# Mutants of a nanobody against a PTS EIIB protein

The target is a PTS EIIB type-3 domain-containing protein from Enterococcaceae.

Target sequence: MMKKIAFVLYGKQLVSVTYIGGLPYTKDLEKKLQAALADTYEVTFKWEEALKNQTVDALIIPEPFMPILNEGNIPEIKVPAHLLLDKQVVEVKRIIDEFFY

Starting nanobody, numbered sequentially: EVQLVESGGGLVQPGGSLRLSCVGSGRFFLFVAVGWYRQAPGQEPEFLARITRDGDTKYADSVKGRFTISRDLAKSTVYLQMDYLKPEDTAVYYCNALFLFFGLEAWGQGTQVTVSS

Structure prediction before any mutation:
């Protein structure tokens, strides 16, 4: 059974949603992450929905990141934030692989 | 724990040039965009230019062709090159950094630019 993961790329502090929602860079990062990980993992970026519905095996969280409420105690995999910002998706995958395998 | 410090302001004659610097410290290296704004007394801040982490730029129409934003990631510095300065460019100039994952933005304290003969 393929492991299911959710990337936590933004939080409820949506005051900057006009920047984040209009920033094409999260879309490009998501595309690169999906391409790098899809052969190994089921990937979603709708992490709040995944947490609420308990549909993933881990949350991938940038370090540092704003606090999030993880009521379901889903395992959290911390990834250095600069790896995500610089789209170093091979290194991100290696960290996730080390957690699961 | 991000601080931004602007510098490079001063008095210059019309038609002259200035280069402003915005030096970031702490976790500034995690920025997603840095912008320059200016504010004259009693006015709302005016957006001037923005550069993203990937190097993409945007300029306000009022300064396009005269101002150039650039960055040096190794020095944690963003620059605003201002050419063909006019008296209406007189203002306090601020840099602003935006972050995706923590603390939504940081502002510097500003640097005064005065264009007068």

All structures are computer models, and the effects on binding are predicted from them, not measured.

## 1. Asn96Val/Leu98Glu

Asn96Val/Leu98Glu is a predicted setback. In the binder's CDR3, Asn96 has no stable partner, while Leu98 rests against target Tyr19. Putting a charge at that hydrophobic contact may be costly, but the mutant cannot be placed reliably enough to tell.

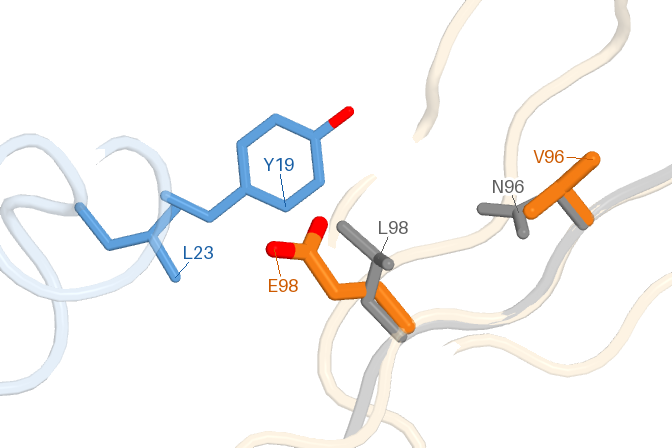
Leu98Glu and Asn96Val overlaid on the baseline pose near target Tyr19 and Leu23, with old side chains gray, new ones orange and target residues blue. Throughout, dashed lines are the polar contacts of just the one model drawn; some don't hold up in repeat predictions, and the text doesn't count them.

## 2. Asn96Val/Phe102Leu

Asn96Val/Phe102Leu greatly weakens predicted binding. Phe102 in CDR3 lies against target Pro64, and leucine keeps its hydrophobic character without the ring. No dependable pose emerges, so neither change can be singled out.

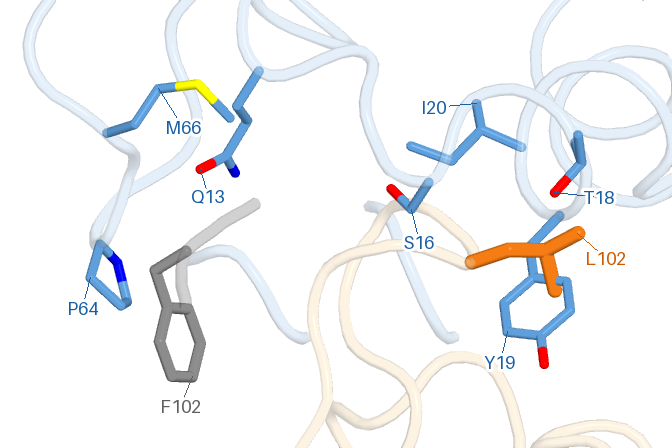
Phe102Leu overlaid on the baseline pose near target Pro64 and Met66.

## 3. Arg53Val/Gly103Phe

Against the baseline, Arg53Val/Gly103Phe is predicted to be far weaker. Arg53 in CDR2 meets target Leu85 and forms a salt bridge with target Asp86, which valine cannot do. Gly103 in CDR3, which grazes target Gln13, gains a bulky ring. Lost charge pairing or crowding could be responsible, though the new pose is uncertain.

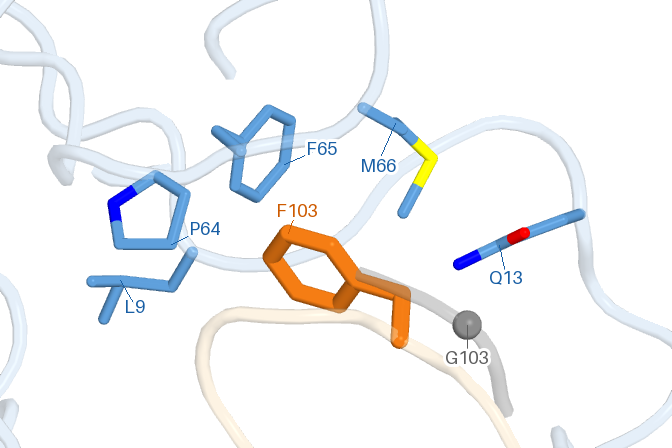
Gly103Phe overlaid on the baseline pose near target Gln13 and Met66.

## 4. Asp56Thr/Leu100Val

Asp56Thr/Leu100Val is a computed step backward. Asp56 in CDR2 makes no lasting contact, and Leu100 in CDR3 only brushes target Leu9, Thr26 and Met66. These light contacts do not explain the loss, and the mutant's placement is unresolved.

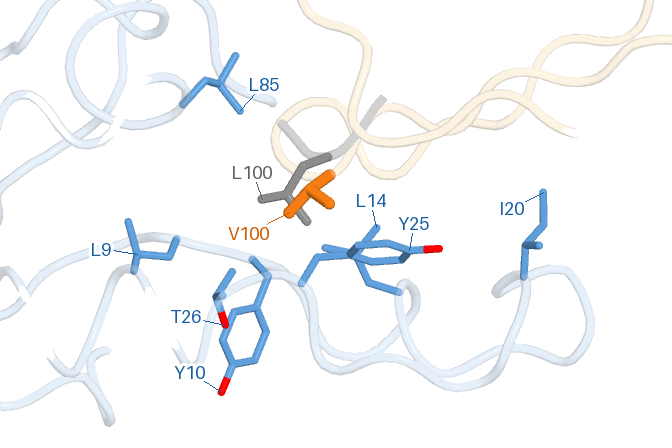
Leu100Val near target Leu9, Tyr10 and Thr26.

## 5. Val32Pro/Gly103Ile

Val32Pro/Gly103Ile sharply reduces modelled binding. Val32 in CDR1 and Gly103 in CDR3 just reach target Leu85 and Gln13, respectively. Proline and isoleucine both restrict the backbone and might distort these loops, but no reliable pose confirms this.

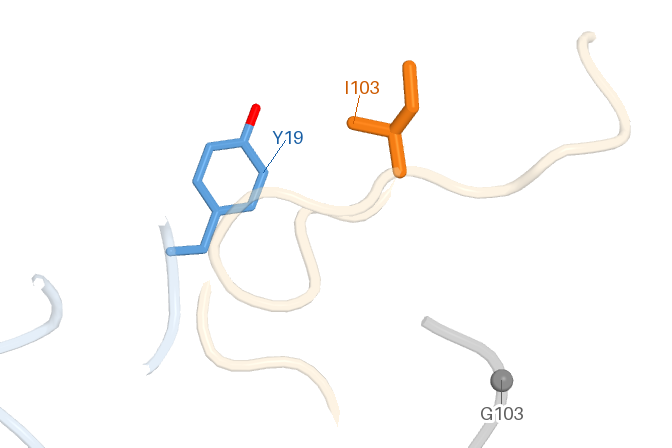
Gly103Ile overlaid on the baseline pose near target Tyr19.

## 6. Leu98Glu/Phe102Leu

Relative to the baseline, Leu98Glu/Phe102Leu is predicted to be stronger. In CDR3, Glu98 gives up the contact with target Tyr19, while Leu102 retains the one with target Pro64. In CDR1, Val32 gains packing against target Tyr25, and Leu30 loses target Ala81 and His82.

Both changes fare poorly alongside Asn96Val, so their value seems to depend on context, perhaps through how the loops settle. This mutant becomes the baseline.

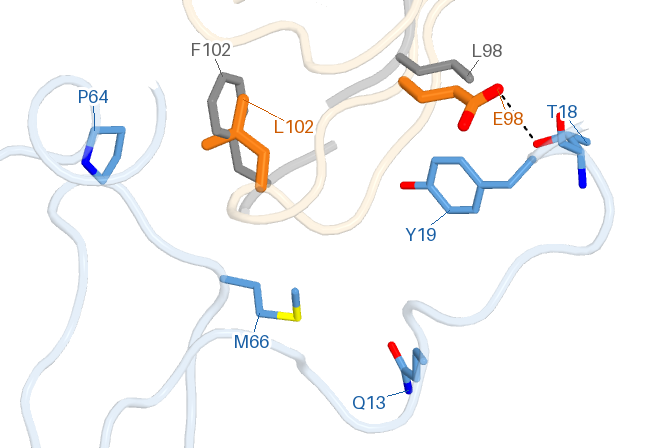
Leu98Glu and Phe102Leu near target Tyr19 and Pro64.

## 7. Asn96Val/Glu98Val

Asn96Val/Glu98Val is a predicted improvement. Neither of the old CDR3 residues holds a contact, whereas Val98 sits against target Ile20 and Val96 touches it lightly. Small hydrophobic side chains plausibly suit this aliphatic partner better than an amide and a carboxylate. Given its earlier losses, Asn96Val may need suitable neighbours. Both changes are kept.

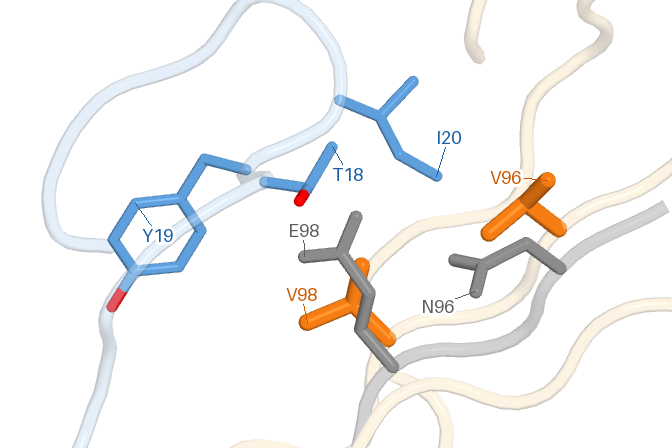
Glu98Val and Asn96Val near target Thr18, Tyr19 and Ile20.

## 8. Arg53Asn/Asp54Trp

Arg53Asn/Asp54Trp severely weakens computed binding. The binder's Arg53 and Asp54 form adjacent salt bridges with target Asp86 and Lys87, respectively. Neutral replacements can make neither, which probably explains the loss, although the mutant has no trustworthy pose.

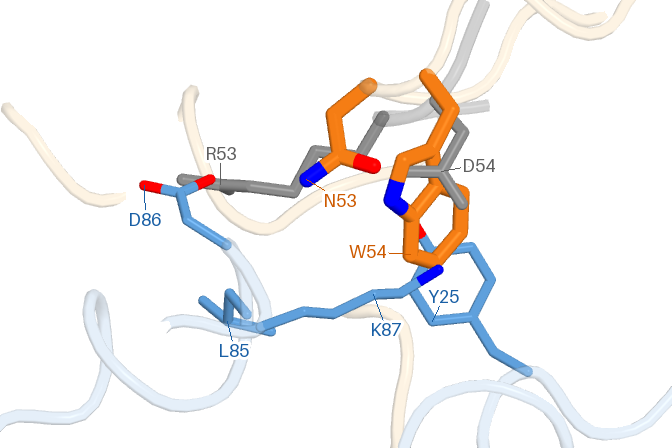
Asp54Trp and Arg53Asn overlaid on the baseline pose near target Leu85, Asp86 and Lys87.

## 9. Phe29Ser/Leu100Ile

Compared with the baseline, Phe29Ser/Leu100Ile is expected to bind more strongly. Position 29 in CDR1 has no stable contact before or after. Leu100, which in this baseline leans on target Tyr10, becomes an isoleucine that only skims target Leu9, Thr26 and Met66. The contacts do not account for the gain. Both changes carry forward.

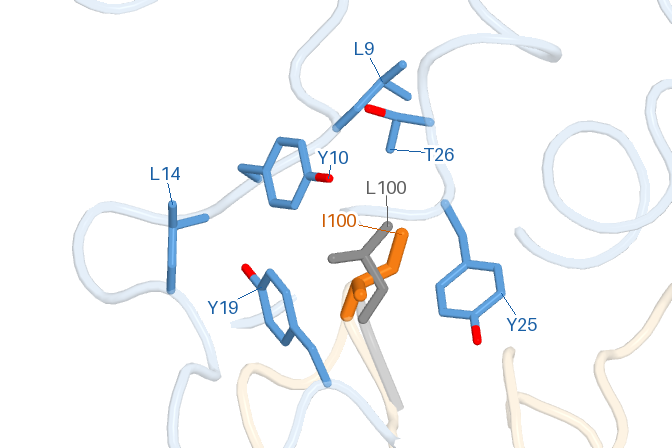
Leu100Ile near target Leu9, Tyr10 and Thr26.

## 10. Ala97Lys/Phe99Tyr

Ala97Lys/Phe99Tyr is a large predicted setback. Neither original CDR3 residue steadily engages the target, and the mutant's pose is unclear. Both flank the binder's Val98, so a long charged side chain or an added hydroxyl might disturb the loop indirectly.

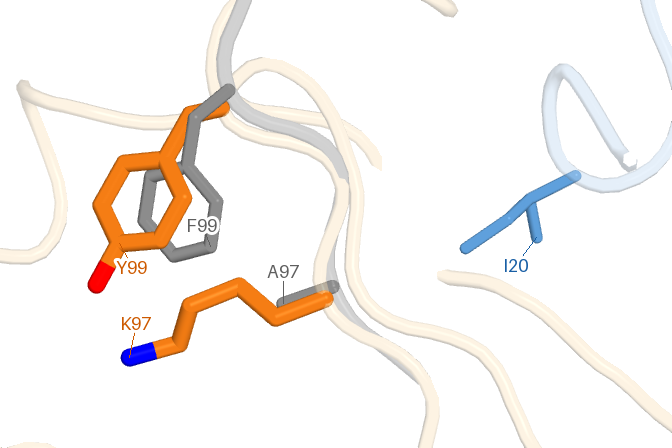
Phe99Tyr and Ala97Lys overlaid on the baseline pose near target Ile20.

## 11. Arg27Trp/Val96Trp

Arg27Trp/Val96Trp greatly lowers modelled affinity. In CDR1, Trp27 keeps arginine's contact with target Pro64 and adds target Phe65. However, Trp96 loses the packing that Val96 now makes against target Ile20. The binder shifts, and its framework residues Tyr37 and Phe47 leave target Thr18 and Gly21. The added bulk appears to cost more than the new contact returns.

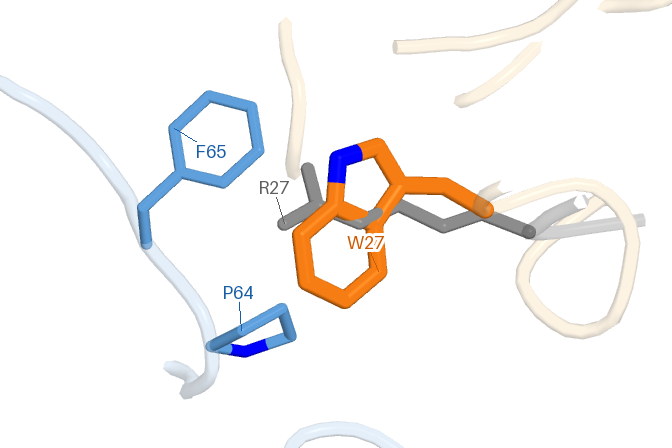
Arg27Trp near target Pro64 and Phe65.

## 12. Gly35Ala/Gly103Lys

Against the baseline, Gly35Ala/Gly103Lys is computed to be much weaker. Both changes firm up marginal contacts: Ala35 in CDR1 with target Ile20, and Lys103 in CDR3 with target Met66. Yet binder Tyr37, Phe47 and Val96 lose their packing with target Thr18, Gly21 and Ile20, respectively. One or both glycines may leave room that the surrounding interface needs.

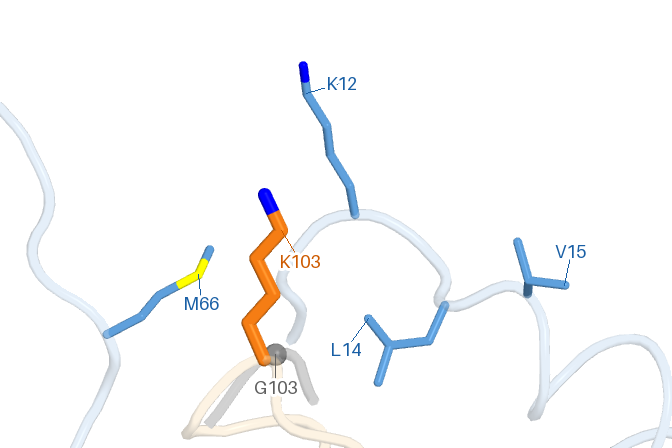
Gly103Lys near target Lys12 and Met66.

## 13. Val32Ile/Arg50Gln

Val32Ile/Arg50Gln is predicted to be roughly neutral. Binder position 32 trades packing against target Tyr25 for a glancing contact with target Leu85. Arg50 in CDR2 lies against target Ile20 and hydrogen bonds to its backbone, whereas the shorter Gln50 merely grazes target Thr18. Binder Glu105 also loses its hydrogen bond to that threonine. These bonds seem dispensable or compensated here, and the baseline stays.

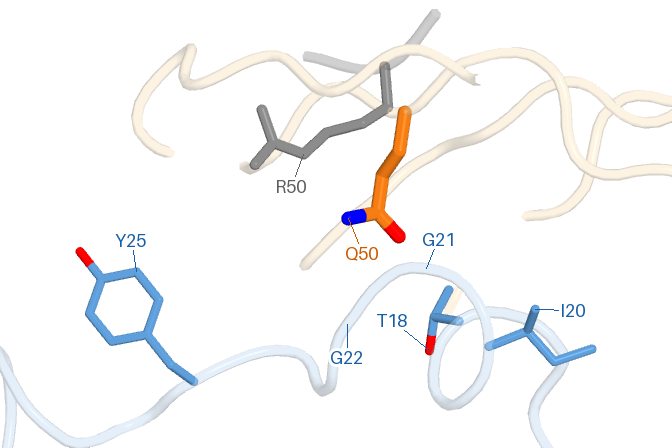
Arg50Gln near target Thr18, Ile20 and Gly21.

## 14. Thr52Leu/Phe101Val

Thr52Leu/Phe101Val sharply weakens predicted binding. Thr52 in CDR2 has no regular partner, but Phe101 in CDR3 nests among target Leu9, Pro62, Phe65, Ala81, Leu84 and Leu85, with a backbone-to-backbone hydrogen bond to target Met66. Valine is probably too small to fill this hydrophobic pocket, though the pose is unresolved and the change is not isolated.

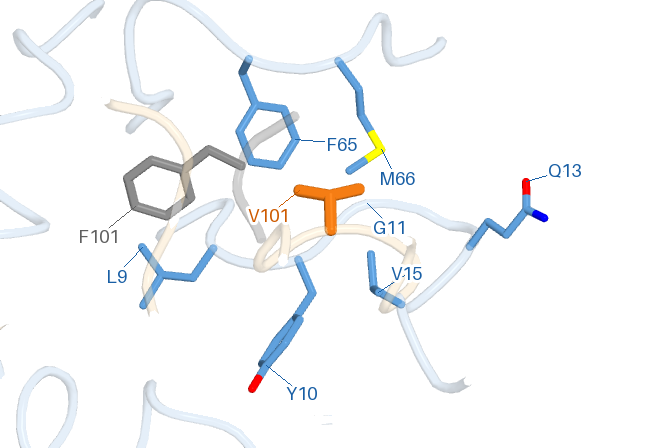
Phe101Val overlaid on the baseline pose near target Leu9, Phe65 and Met66.

## 15. Gly35Tyr/Leu102Met

Relative to the baseline, Gly35Tyr/Leu102Met is modelled as weaker. Met102 preserves leucine's contact with target Pro64, and Tyr35 reaches target Gly21. Meanwhile, binder Tyr37 loses target Thr18, and binder Arg50 and Val96 lose their packing against target Ile20. The resemblance to the Gly35Ala/Gly103Lys mutant suggests that a side chain at position 35 displaces its neighbours.

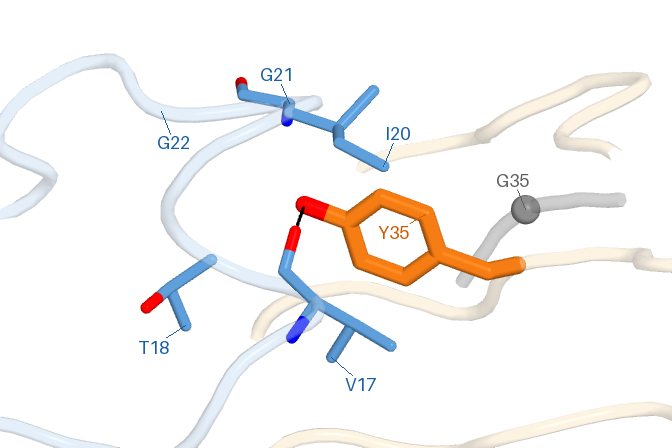
Gly35Tyr near target Thr18, Ile20 and Gly21.

## 16. Leu30Tyr/Phe101Thr

Leu30Tyr/Phe101Thr is a major computed setback. Leu30 in CDR1 contacts target Pro64 and Leu85, where tyrosine may be too bulky. Small, polar threonine is also a poor match for the pocket that binder Phe101 fills. Without a reliable pose, either explanation remains possible.

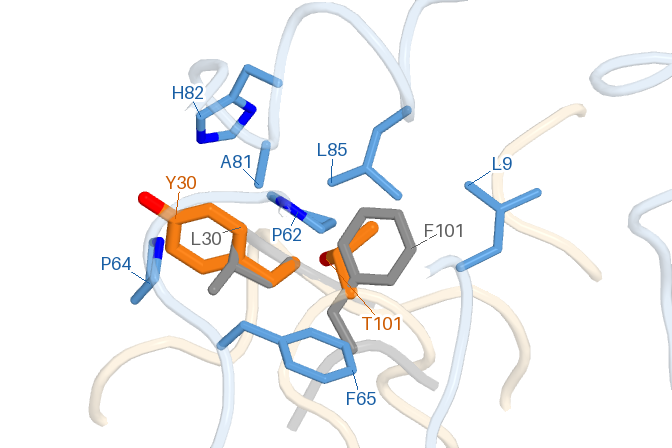
Phe101Thr and Leu30Tyr near target Pro64, Phe65 and Leu85.

## 17. Arg50Ser/Leu102Asp

Arg50Ser/Leu102Asp greatly reduces expected affinity. Ser50 still meets target Ile20 but lacks the hydrogen bond, and binder Phe47 loses target Gly21. Asp102 only brushes target Pro64, Phe65 and Met66. Since the Val32Ile/Arg50Gln mutant tolerates losing the arginine, the likelier cause is replacing leucine with a charge on this nonpolar surface.

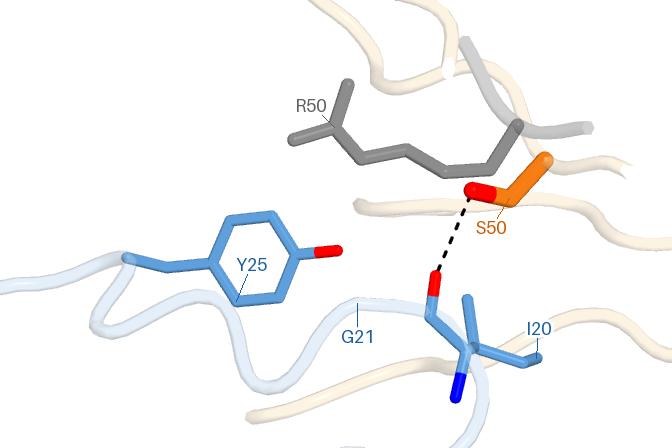
Arg50Ser near target Ile20, Gly21 and Tyr25.

## 18. Arg53Tyr/Phe101Glu

Compared with the baseline, Arg53Tyr/Phe101Glu is predicted to be far weaker. Tyrosine cannot form the salt bridge to target Asp86, and glutamate would be costly to bury in the pocket that holds binder Phe101. Both may contribute, but the mutant cannot be confidently placed.

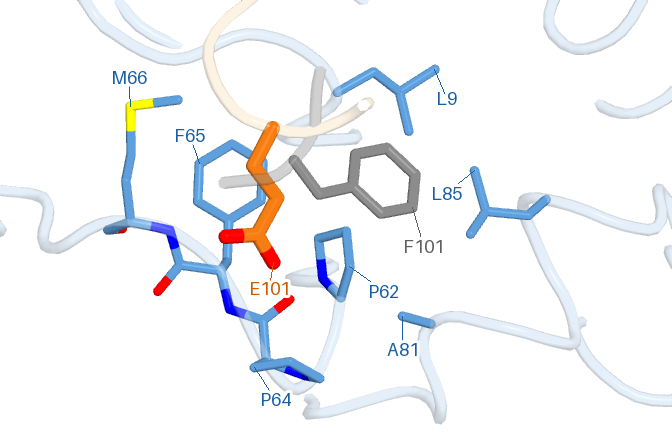
Phe101Glu overlaid on the baseline pose near target Leu9, Phe65 and Leu85.

## What the predictions favor

The best design is mutant 9, which carries Phe29Ser/Asn96Val/Leu98Val/Leu100Ile/Phe102Leu relative to the start. Its interface is modelled with confidence, and its predicted binding is far stronger than the starting nanobody's.

Final sequence: EVQLVESGGGLVQPGGSLRLSCVGSGRFSLFVAVGWYRQAPGQEPEFLARITRDGDTKYADSVKGRFTISRDLAKSTVYLQMDYLKPEDTAVYYCVAVFIFLGLEAWGQGTQVTVSS

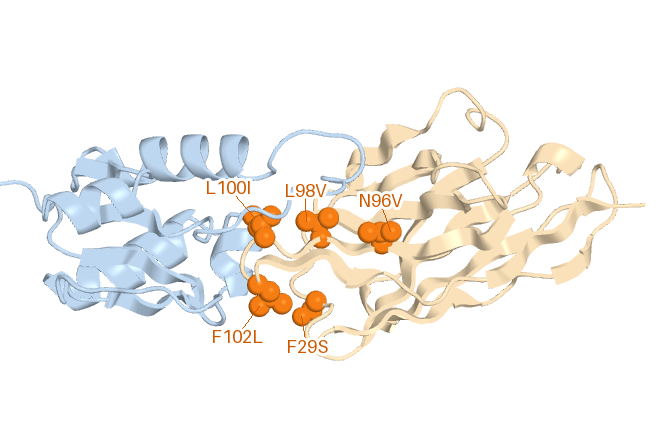
The final complex, with the target pale blue, the binder pale orange and side chains that differ from the start as orange spheres.

The predictions favor phenylalanine at binder position 101, filling the hydrophobic pocket around target Leu9, Phe65 and Leu85. Beside it, binder Arg27, Leu30 and Leu102 cover target Pro64, while binder Arg53 and Asp54 supply opposite charges for target Asp86 and Lys87.

They also favor a close fit along target Thr18 to Gly21. Compact valines at binder positions 96 and 98 meet target Ile20, supported along this stretch by binder Tyr37, Phe47, Arg50, Lys58, Glu105 and Trp107.

The models argue against small or polar residues at binder position 101, a charge at 102, loss of the CDR2 salt bridges, a large ring at 96, and replacement of Gly35 or Gly103. Because the changes come in pairs, these preferences are inferences. Added bulk generally fares poorly when it gains a local contact at the expense of packing elsewhere.